Side-chain replacements in a nanobody designed against bacterial acylphosphatase

Target, a bacterial acylphosphatase: MSETRYFRVSGTVQGVGFRVATQQTARRLSLAGWVRNRADGDVELVAAGKPRALDELTDWLHAGPAAARVTHVAVETGAPASSPDLADPFAVI

Starting nanobody, numbered sequentially along the chain: QVQLVESGGGLAKPGGSLRLSCVATGTTGTIYSMGWYRQAPGKDRELVAEISNSGTINYADSVKGRFTISRDDAKNAVYLQMSDLKSEDTAVYYCNIVLEERPRRVTMYYRYWGQGTRVTVSS

Predicted structure:
């Protein structure tokens, strides 16, 4: 059974390799979707796949790559309206 | 697993009243906020009202003075009393909660949505 989740990650998360590390992690977990920077300084992503793989991604997002400092992660089921199509394999956009 | 069960929608005439209810089950951690969003045909989902676990309430400007939100923490329930209904209030109304957890000193917010309950206001 496939599930889709939307994530918004706050902290020192841009300019620290977050998007590439997210792509690598999501691909390792066989998740489809995308990650991008937001103008407000957050990183946002949509990921779809098996619930346990999504749980593992969620756990990873607590920390991100070594250079990041994550303070908040917001998690929501589904994708935002008008969001880009899910990419397979998972893409930085 | 978290589930939200909404009730109380339906058909009303302008100036009428409806009361929406939503009960959350399967929750873990703290229910940080509970609230209602709505989506009218052809429009984006918008906040209607939300109430935090500290009692802070926010209303959309379009419903202030007409709608009242409340929560019952013993029942994990949130209510929206809608009065003086207008045709512009016609929408699907979605119950919403945000759970808060703090594993490893990062604040995690988990937002959950109900399936929606339709409210139609027409003469």
């Amino acid at each position: 059974m496939s599930e889709t989740r939307y994530f918004r990650v706050s902290g020192t998360v841009q300019g620290v390799g977050f998007r590439v590390a997210t792509q690598q992690t999501a691909r390792r977990l066989s998740l489809a979707g995308w990650v991008r920077n937001r103008a407000d300084g957050d990183v946002e992503l949509v990921a779809a796949g098996k619930p346990r793989a999504l749980d593992e991604l969620t756990d990873w997002l607590h920390a991100g790559p070594a250079a990041a400092r994550v303070t908040h992660v917001a998690v929501e089921t589904g994708a935002p309206a008008s969001s880009p199509d899910l990419a397979d394999p998972f893409a930085v956009i | 697993q978290v589930q939200l069960v909404e009730s109380g929608g339906g058909l009303a005439k302008p100036g009428g009243s409806l009361r929406l209810s939503c009960v959350a089950t399967g929750t873990t951690g703290t229910i940080y906020s509970m609230g209602w969003y709505r989506q009218a045909p052809g429009k984006d989902r918008e906040l209607v009202a939300e109430i935090s676990n500290s009692g802070t309430i926010n209303y959309a400007d379009s419903v202030k003075g007409r709608f009242t939100i409340s929560r019952d923490d013993a029942k994990n329930a949130v209510y929206l009393q809608m009065s003086d209904l207008k045709s512009e209030d016609t929408a699907v109304y979605y119950c919403n909660i945000v759970l808060e957890e703090r594993p490893r000193r990062v604040t995690m917010y988990y937002r959950y949505w109900g399936q929606g309950t339709r409210v139609t206001v027409s003469s």

All structures and outcomes here are computed predictions, not laboratory measurements.

The first candidate carries Val106→Pro, Tyr110→Arg and Arg111→Lys in the nanobody's CDR3 loop. The computed result is much weaker binding. In the starting design, Val106 rests against target Val70 and His72, Tyr110 against target Val75, and Arg111 against target Glu76 while pairing backbones with Val75. The candidate has no reliable pose, so the starting design remains the incumbent.

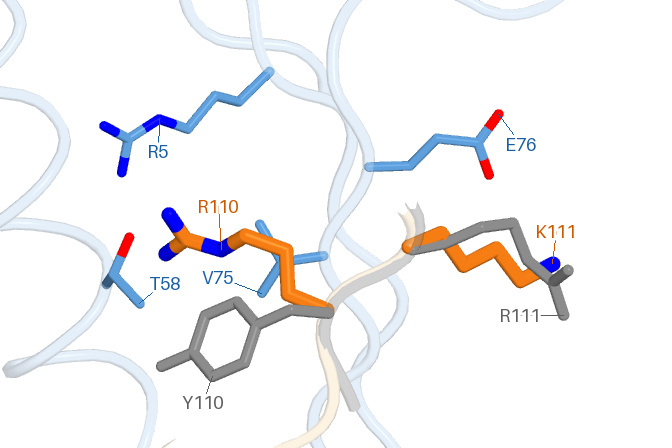
Arg111→Lys and Tyr110→Arg overlaid on the earlier pose near target Arg5, Thr58, Val75 and Glu76, with old side chains gray, new ones orange and target residues blue. Only one of the repeated predictions is pictured each time, with dashes for its possible hydrogen bonds; the text goes by what most predictions agree on, which may be fewer bonds.

With Asn53→Arg and Asn58→Lys in CDR2 and Met108→Phe in CDR3, predicted binding falls sharply. Neither asparagine has a lasting target contact, whereas Met108 lies against target His62 and Val73. A rigid ring may fit there less well than flexible methionine, but no dependable complex emerges and the effects cannot be separated.

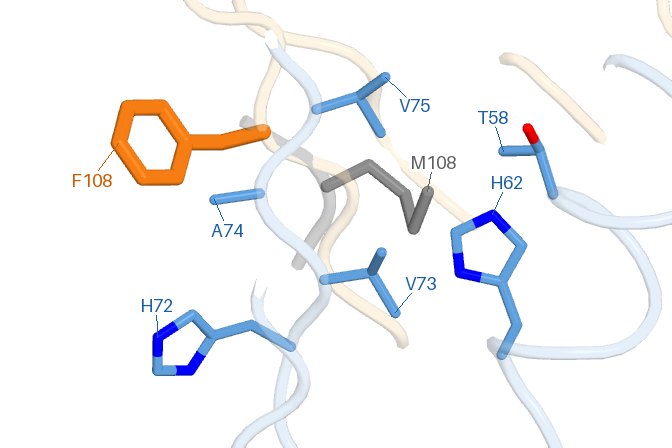
Met108→Phe with target Thr58, His62 and His72 through Val75.

A candidate combining Thr107→Met, Tyr109→Ile and Tyr110→Ser is predicted to be much the weaker binder. In the incumbent, Thr107 makes backbone hydrogen bonds with target Thr71 and Val73, and Tyr109 with target Val73 and Val75, as when a strand joins a sheet. Both also touch target His72. The replacements remove aromatic rings from this segment, and the position of the nanobody becomes uncertain.

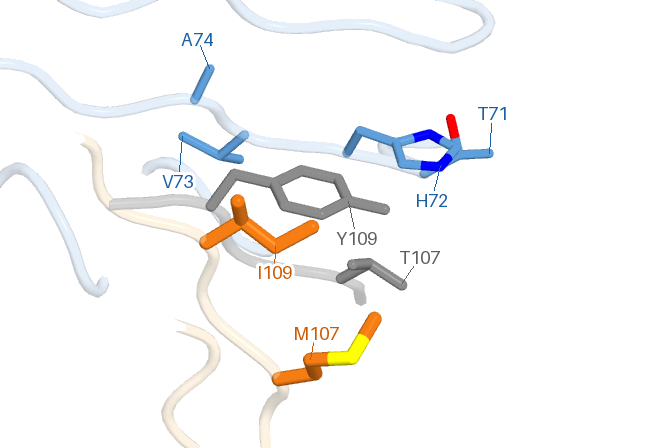
Tyr109→Ile and Thr107→Met overlaid on the earlier pose beside target Thr71 through Ala74.

For Tyr110→Arg alone, the calculation gives far weaker binding. A charged chain replaces the ring that covers hydrophobic target Val75, and no reliable pose remains. This replacement is thus sufficient to account for the first candidate's loss.

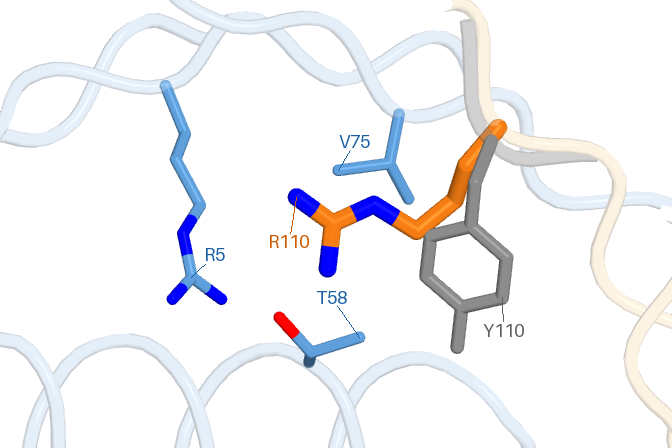
Tyr110→Arg overlaid on the earlier pose near target Arg5, Thr58 and Val75.

With Tyr110→Lys in place, modelled binding drops steeply, again without a settled pose. Like arginine, lysine is long and positively charged, and probably cannot supply the broad surface that tyrosine presents to target Val75.

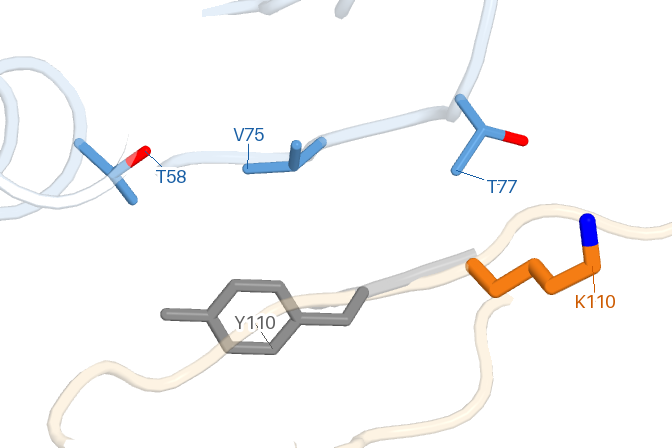
Tyr110→Lys with target Thr58, Val75 and Thr77.

Built from the incumbent, the Tyr109→His candidate is the stronger predicted binder. Tyrosine leans on target His72 and Ala74. Histidine gives up the Ala74 contact but stays against His72, adds a hydrogen bond to it, and preserves the backbone pairing with target Val73 and Val75. A compact ring that can both pack and hydrogen-bond appears to suit this site. This candidate becomes the incumbent.

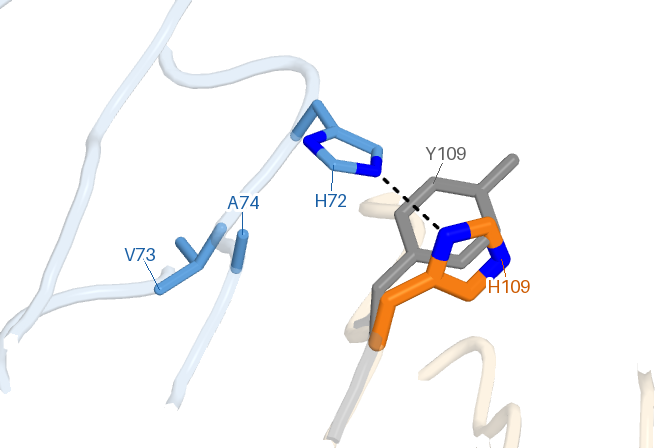
Tyr109→His with target His72, Val73 and Ala74.

The computed effect of His109→Ile is much weaker binding. Isoleucine has neither a flat ring nor a polar group to offer target His72, which plausibly explains why no credible complex forms. His109 is retained.

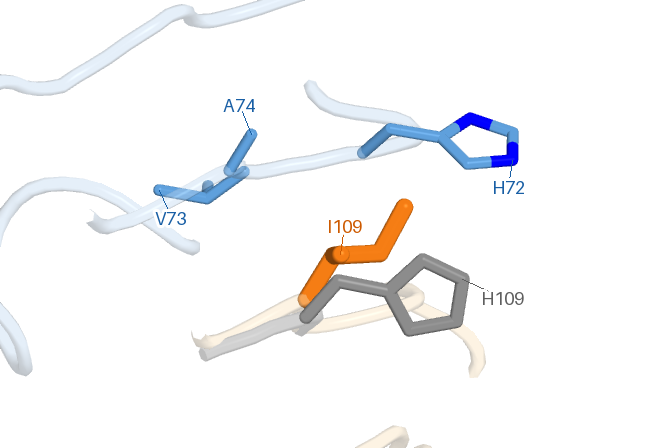
His109→Ile with target His72, Val73 and Ala74.

With Pro103→Asn, His109→Tyr and Arg111→Asn together, predicted binding falls. The nanobody also docks differently. Position 103 loses its contact with target His62, and Tyr109 moves from target His72 to Thr58, His62 and Val75, keeping its backbone bond only with Val73. Asn111 leaves target Val75 and Glu76 to hydrogen-bond with the backbone at His62 and Thr71. The new arrangement apparently does not compensate for the original pairing.

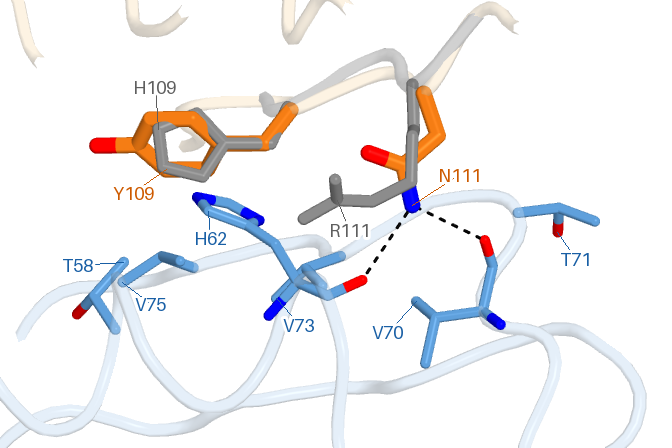
His109→Tyr and Arg111→Asn near target Thr58, His62, Val70, Thr71, Val73 and Val75, with the old binder laid onto the new pose.

The candidate with Tyr110→Arg and Tyr112→Pro is expected to bind far more weakly than the incumbent, where Tyr110 touches target Thr58 as well as Val75. Tyr112 has no persistent target contact. No pose is trustworthy, matching the earlier result for Arg110, so the proline's own effect is unknown.

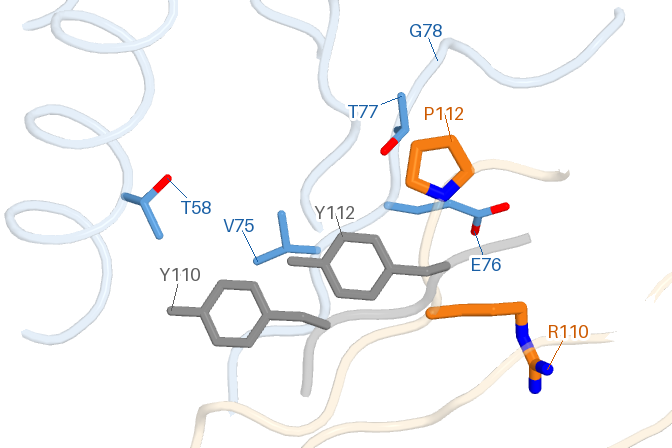
Tyr110→Arg and Tyr112→Pro overlaid on the earlier pose near target Thr58 and Val75 through Gly78.

For Arg105→Gly with Arg111→Ile, the calculation gives tighter binding. Arg105 only grazes target Thr71, and glycine makes no steady contact. Ile111 keeps arginine's backbone bond with target Val75 and its packing against Glu76, so the contacts do not explain the gain. Isoleucine's preference for strands or glycine's freedom to turn may help, but neither is isolated. Both replacements pass into the new incumbent.

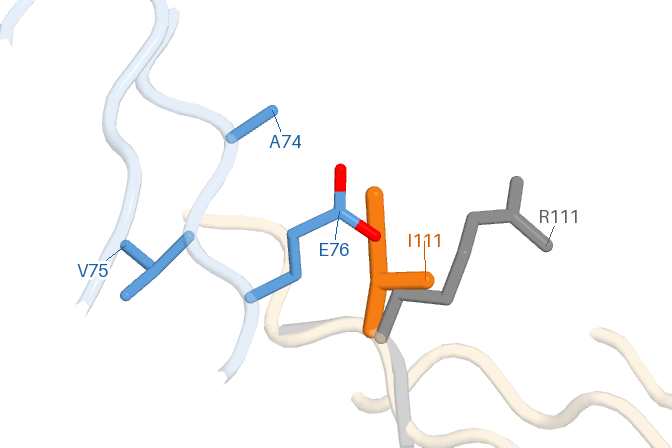
Arg111→Ile with target Ala74, Val75 and Glu76.

With Glu100→Ser, Met108→Thr and His109→Tyr in place, modelled binding falls markedly. Position 100 has no steady target contact in either form. Thr108 still touches target Val73 but exchanges methionine's packing on His62 for a hydrogen bond, while Tyr109 regains target Ala74 and loses the hydrogen bond to His72. Nanobody Val106 picks up contact with His72, and Thr107 loses its backbone bond to target Thr71. Reversing the earlier histidine replacement probably contributes, as may the shorter side chain at 108.

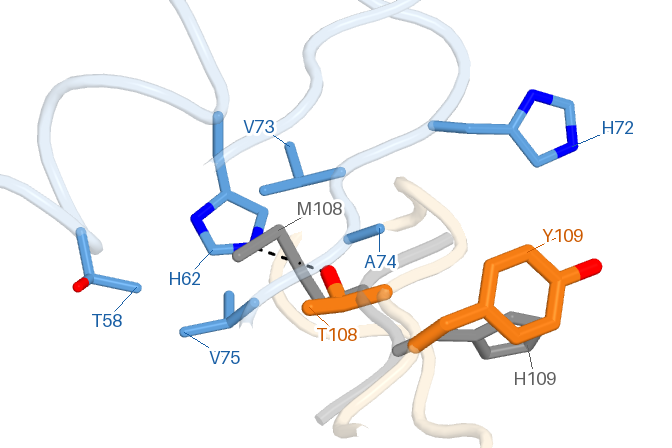
His109→Tyr and Met108→Thr with target Thr58, His62 and His72 through Val75.

Against the incumbent, a candidate bearing Pro103→Ile, Met108→Arg and Ile111→Asn is much the weaker predicted binder. The original residues present nonpolar surfaces to target His62, Val73 and Glu76. Making positions 108 and 111 charged and polar, respectively, could disrupt this packing, but without a reliable pose the cause remains open.

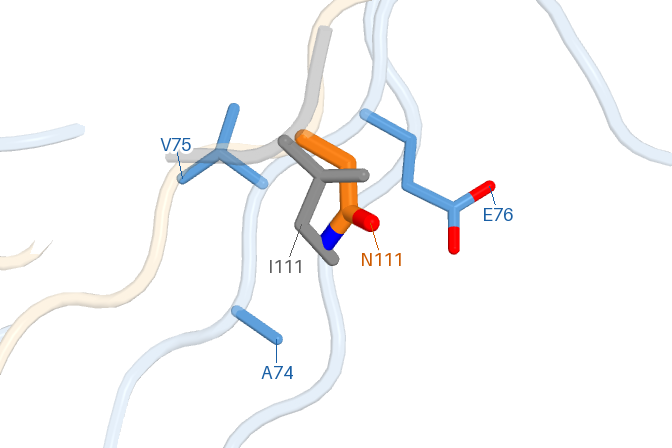
Ile111→Asn with target Ala74, Val75 and Glu76.

Thr107→Arg with His109→Asp gives weaker computed binding. Both new residues keep the backbone bonds and the packing on target His72, and Asp109 also hydrogen-bonds to it. Nanobody Arg104 and Trp113 even gain packing against target His62 and Glu76, respectively. The contacts do not account for the decline, and a hydrogen bond to His72 is evidently no guarantee of a favorable result.

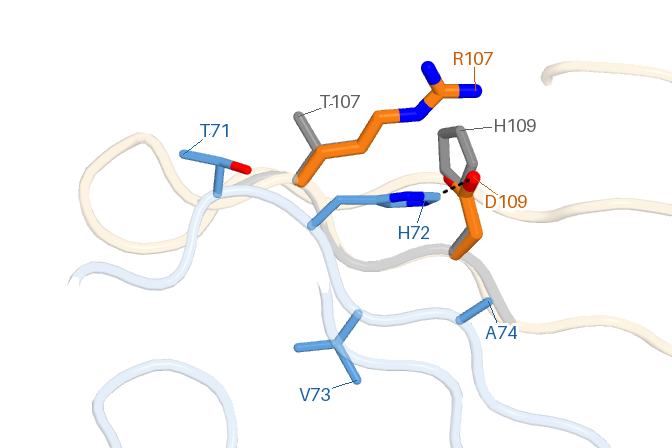
His109→Asp and Thr107→Arg with target Thr71 through Ala74.

With Tyr110→Asn in place, predicted binding drops sharply and the pose is unresolved. Asparagine is neutral, so the losses at this position are unlikely to reflect positive charge alone. Its short amide probably covers too little of target Val75.

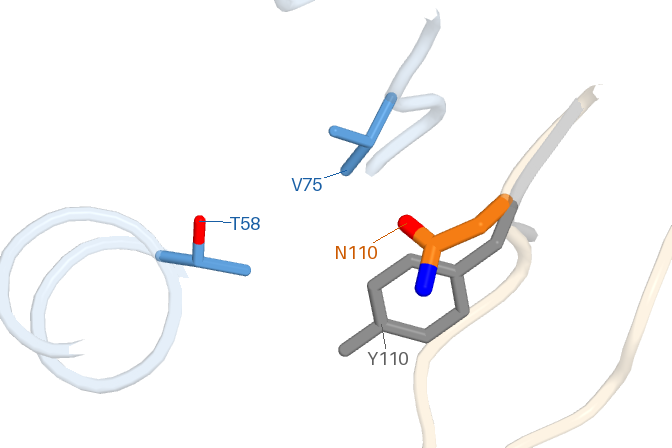
Tyr110→Asn overlaid on the earlier pose near target Thr58 and Val75.

The Tyr110→Val candidate is also modelled as a far weaker binder than the incumbent, with no dependable pose. Valine is hydrophobic and favors strands, yet does not substitute for tyrosine against target Val75. Taken together, the replacements at 110 suggest a need for the large aromatic ring.

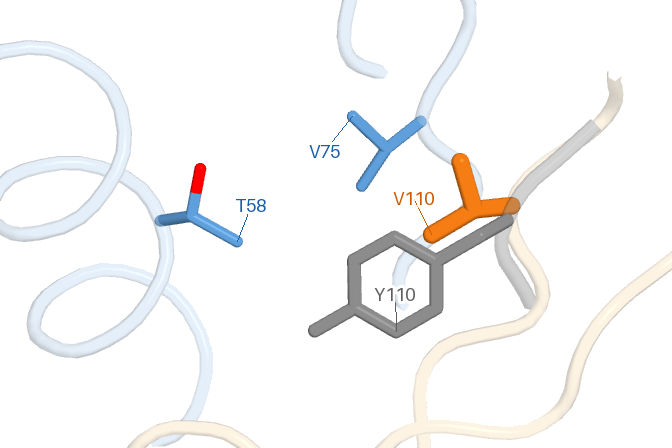
Tyr110→Val overlaid on the earlier pose near target Thr58 and Val75.

For Glu101→Arg, Pro103→Leu and Thr107→Pro together, the computed result is tighter binding. Glu101 has no steady target contact, whereas Arg101 forms a salt bridge with Asp59 on the target's helix. Leu103 keeps the contact with target His62 and extends it to Asp59. Pro107, lacking an amide hydrogen, loses the backbone bond to target Thr71 but packs against Thr71 and His72 and stays bonded to Val73. Nanobody Arg104 and Met108 gain contact with target His62 and Thr58, respectively. Wider coverage of the helix is a plausible cause, although no replacement can be credited individually. All three are kept.

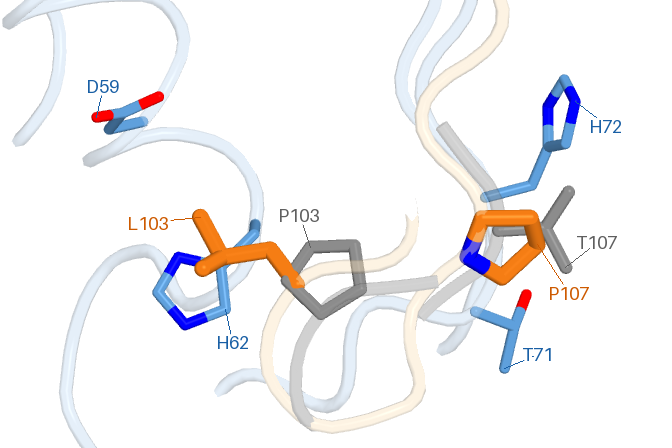
Thr107→Pro and Pro103→Leu with target Asp59, His62, Thr71 and His72.

This candidate is the best overall, with a confidently modelled interface and far stronger predicted binding than the starting design. It carries Glu101→Arg, Pro103→Leu, Arg105→Gly, Thr107→Pro, Tyr109→His and Arg111→Ile.

Final nanobody: QVQLVESGGGLAKPGGSLRLSCVATGTTGTIYSMGWYRQAPGKDRELVAEISNSGTINYADSVKGRFTISRDDAKNAVYLQMSDLKSEDTAVYYCNIVLERRLRGVPMHYIYWGQGTRVTVSS

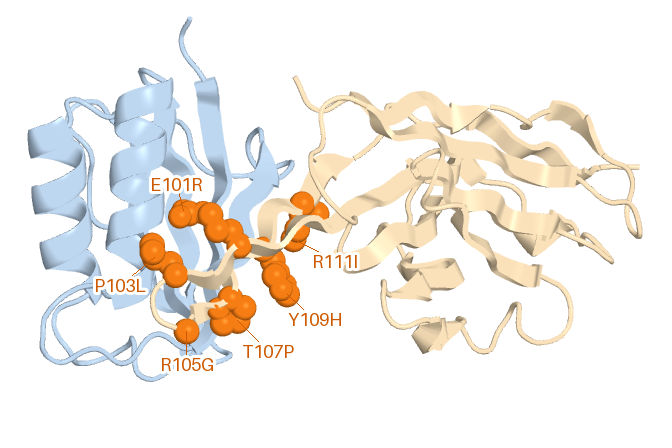
The final complex, with the target pale blue, the nanobody pale orange and side chains that differ from the start as orange spheres.

The predictions favor a CDR3 that pairs its backbone, through positions 107, 109 and 111, with target Val73 and Val75 while covering the neighboring helix. The clearest side-chain preferences are tyrosine at 110, against target Thr58 and Val75, and histidine at 109, packed against and hydrogen-bonded to target His72. Support for the rest comes from combined replacements: a positive charge at 101 opposite target Asp59, nonpolar leucine at 103 and methionine at 108 around target His62, proline at 107, glycine at 105, and isoleucine at 111 beside target Glu76. Nanobody Val106 against target Val70 and the hydrogen bond from framework Trp113 to target Glu76 persist from the start. The predictions argue against charged or small residues at 110 and isoleucine at 109 and, less firmly, against replacing Met108 or placing asparagine at 111.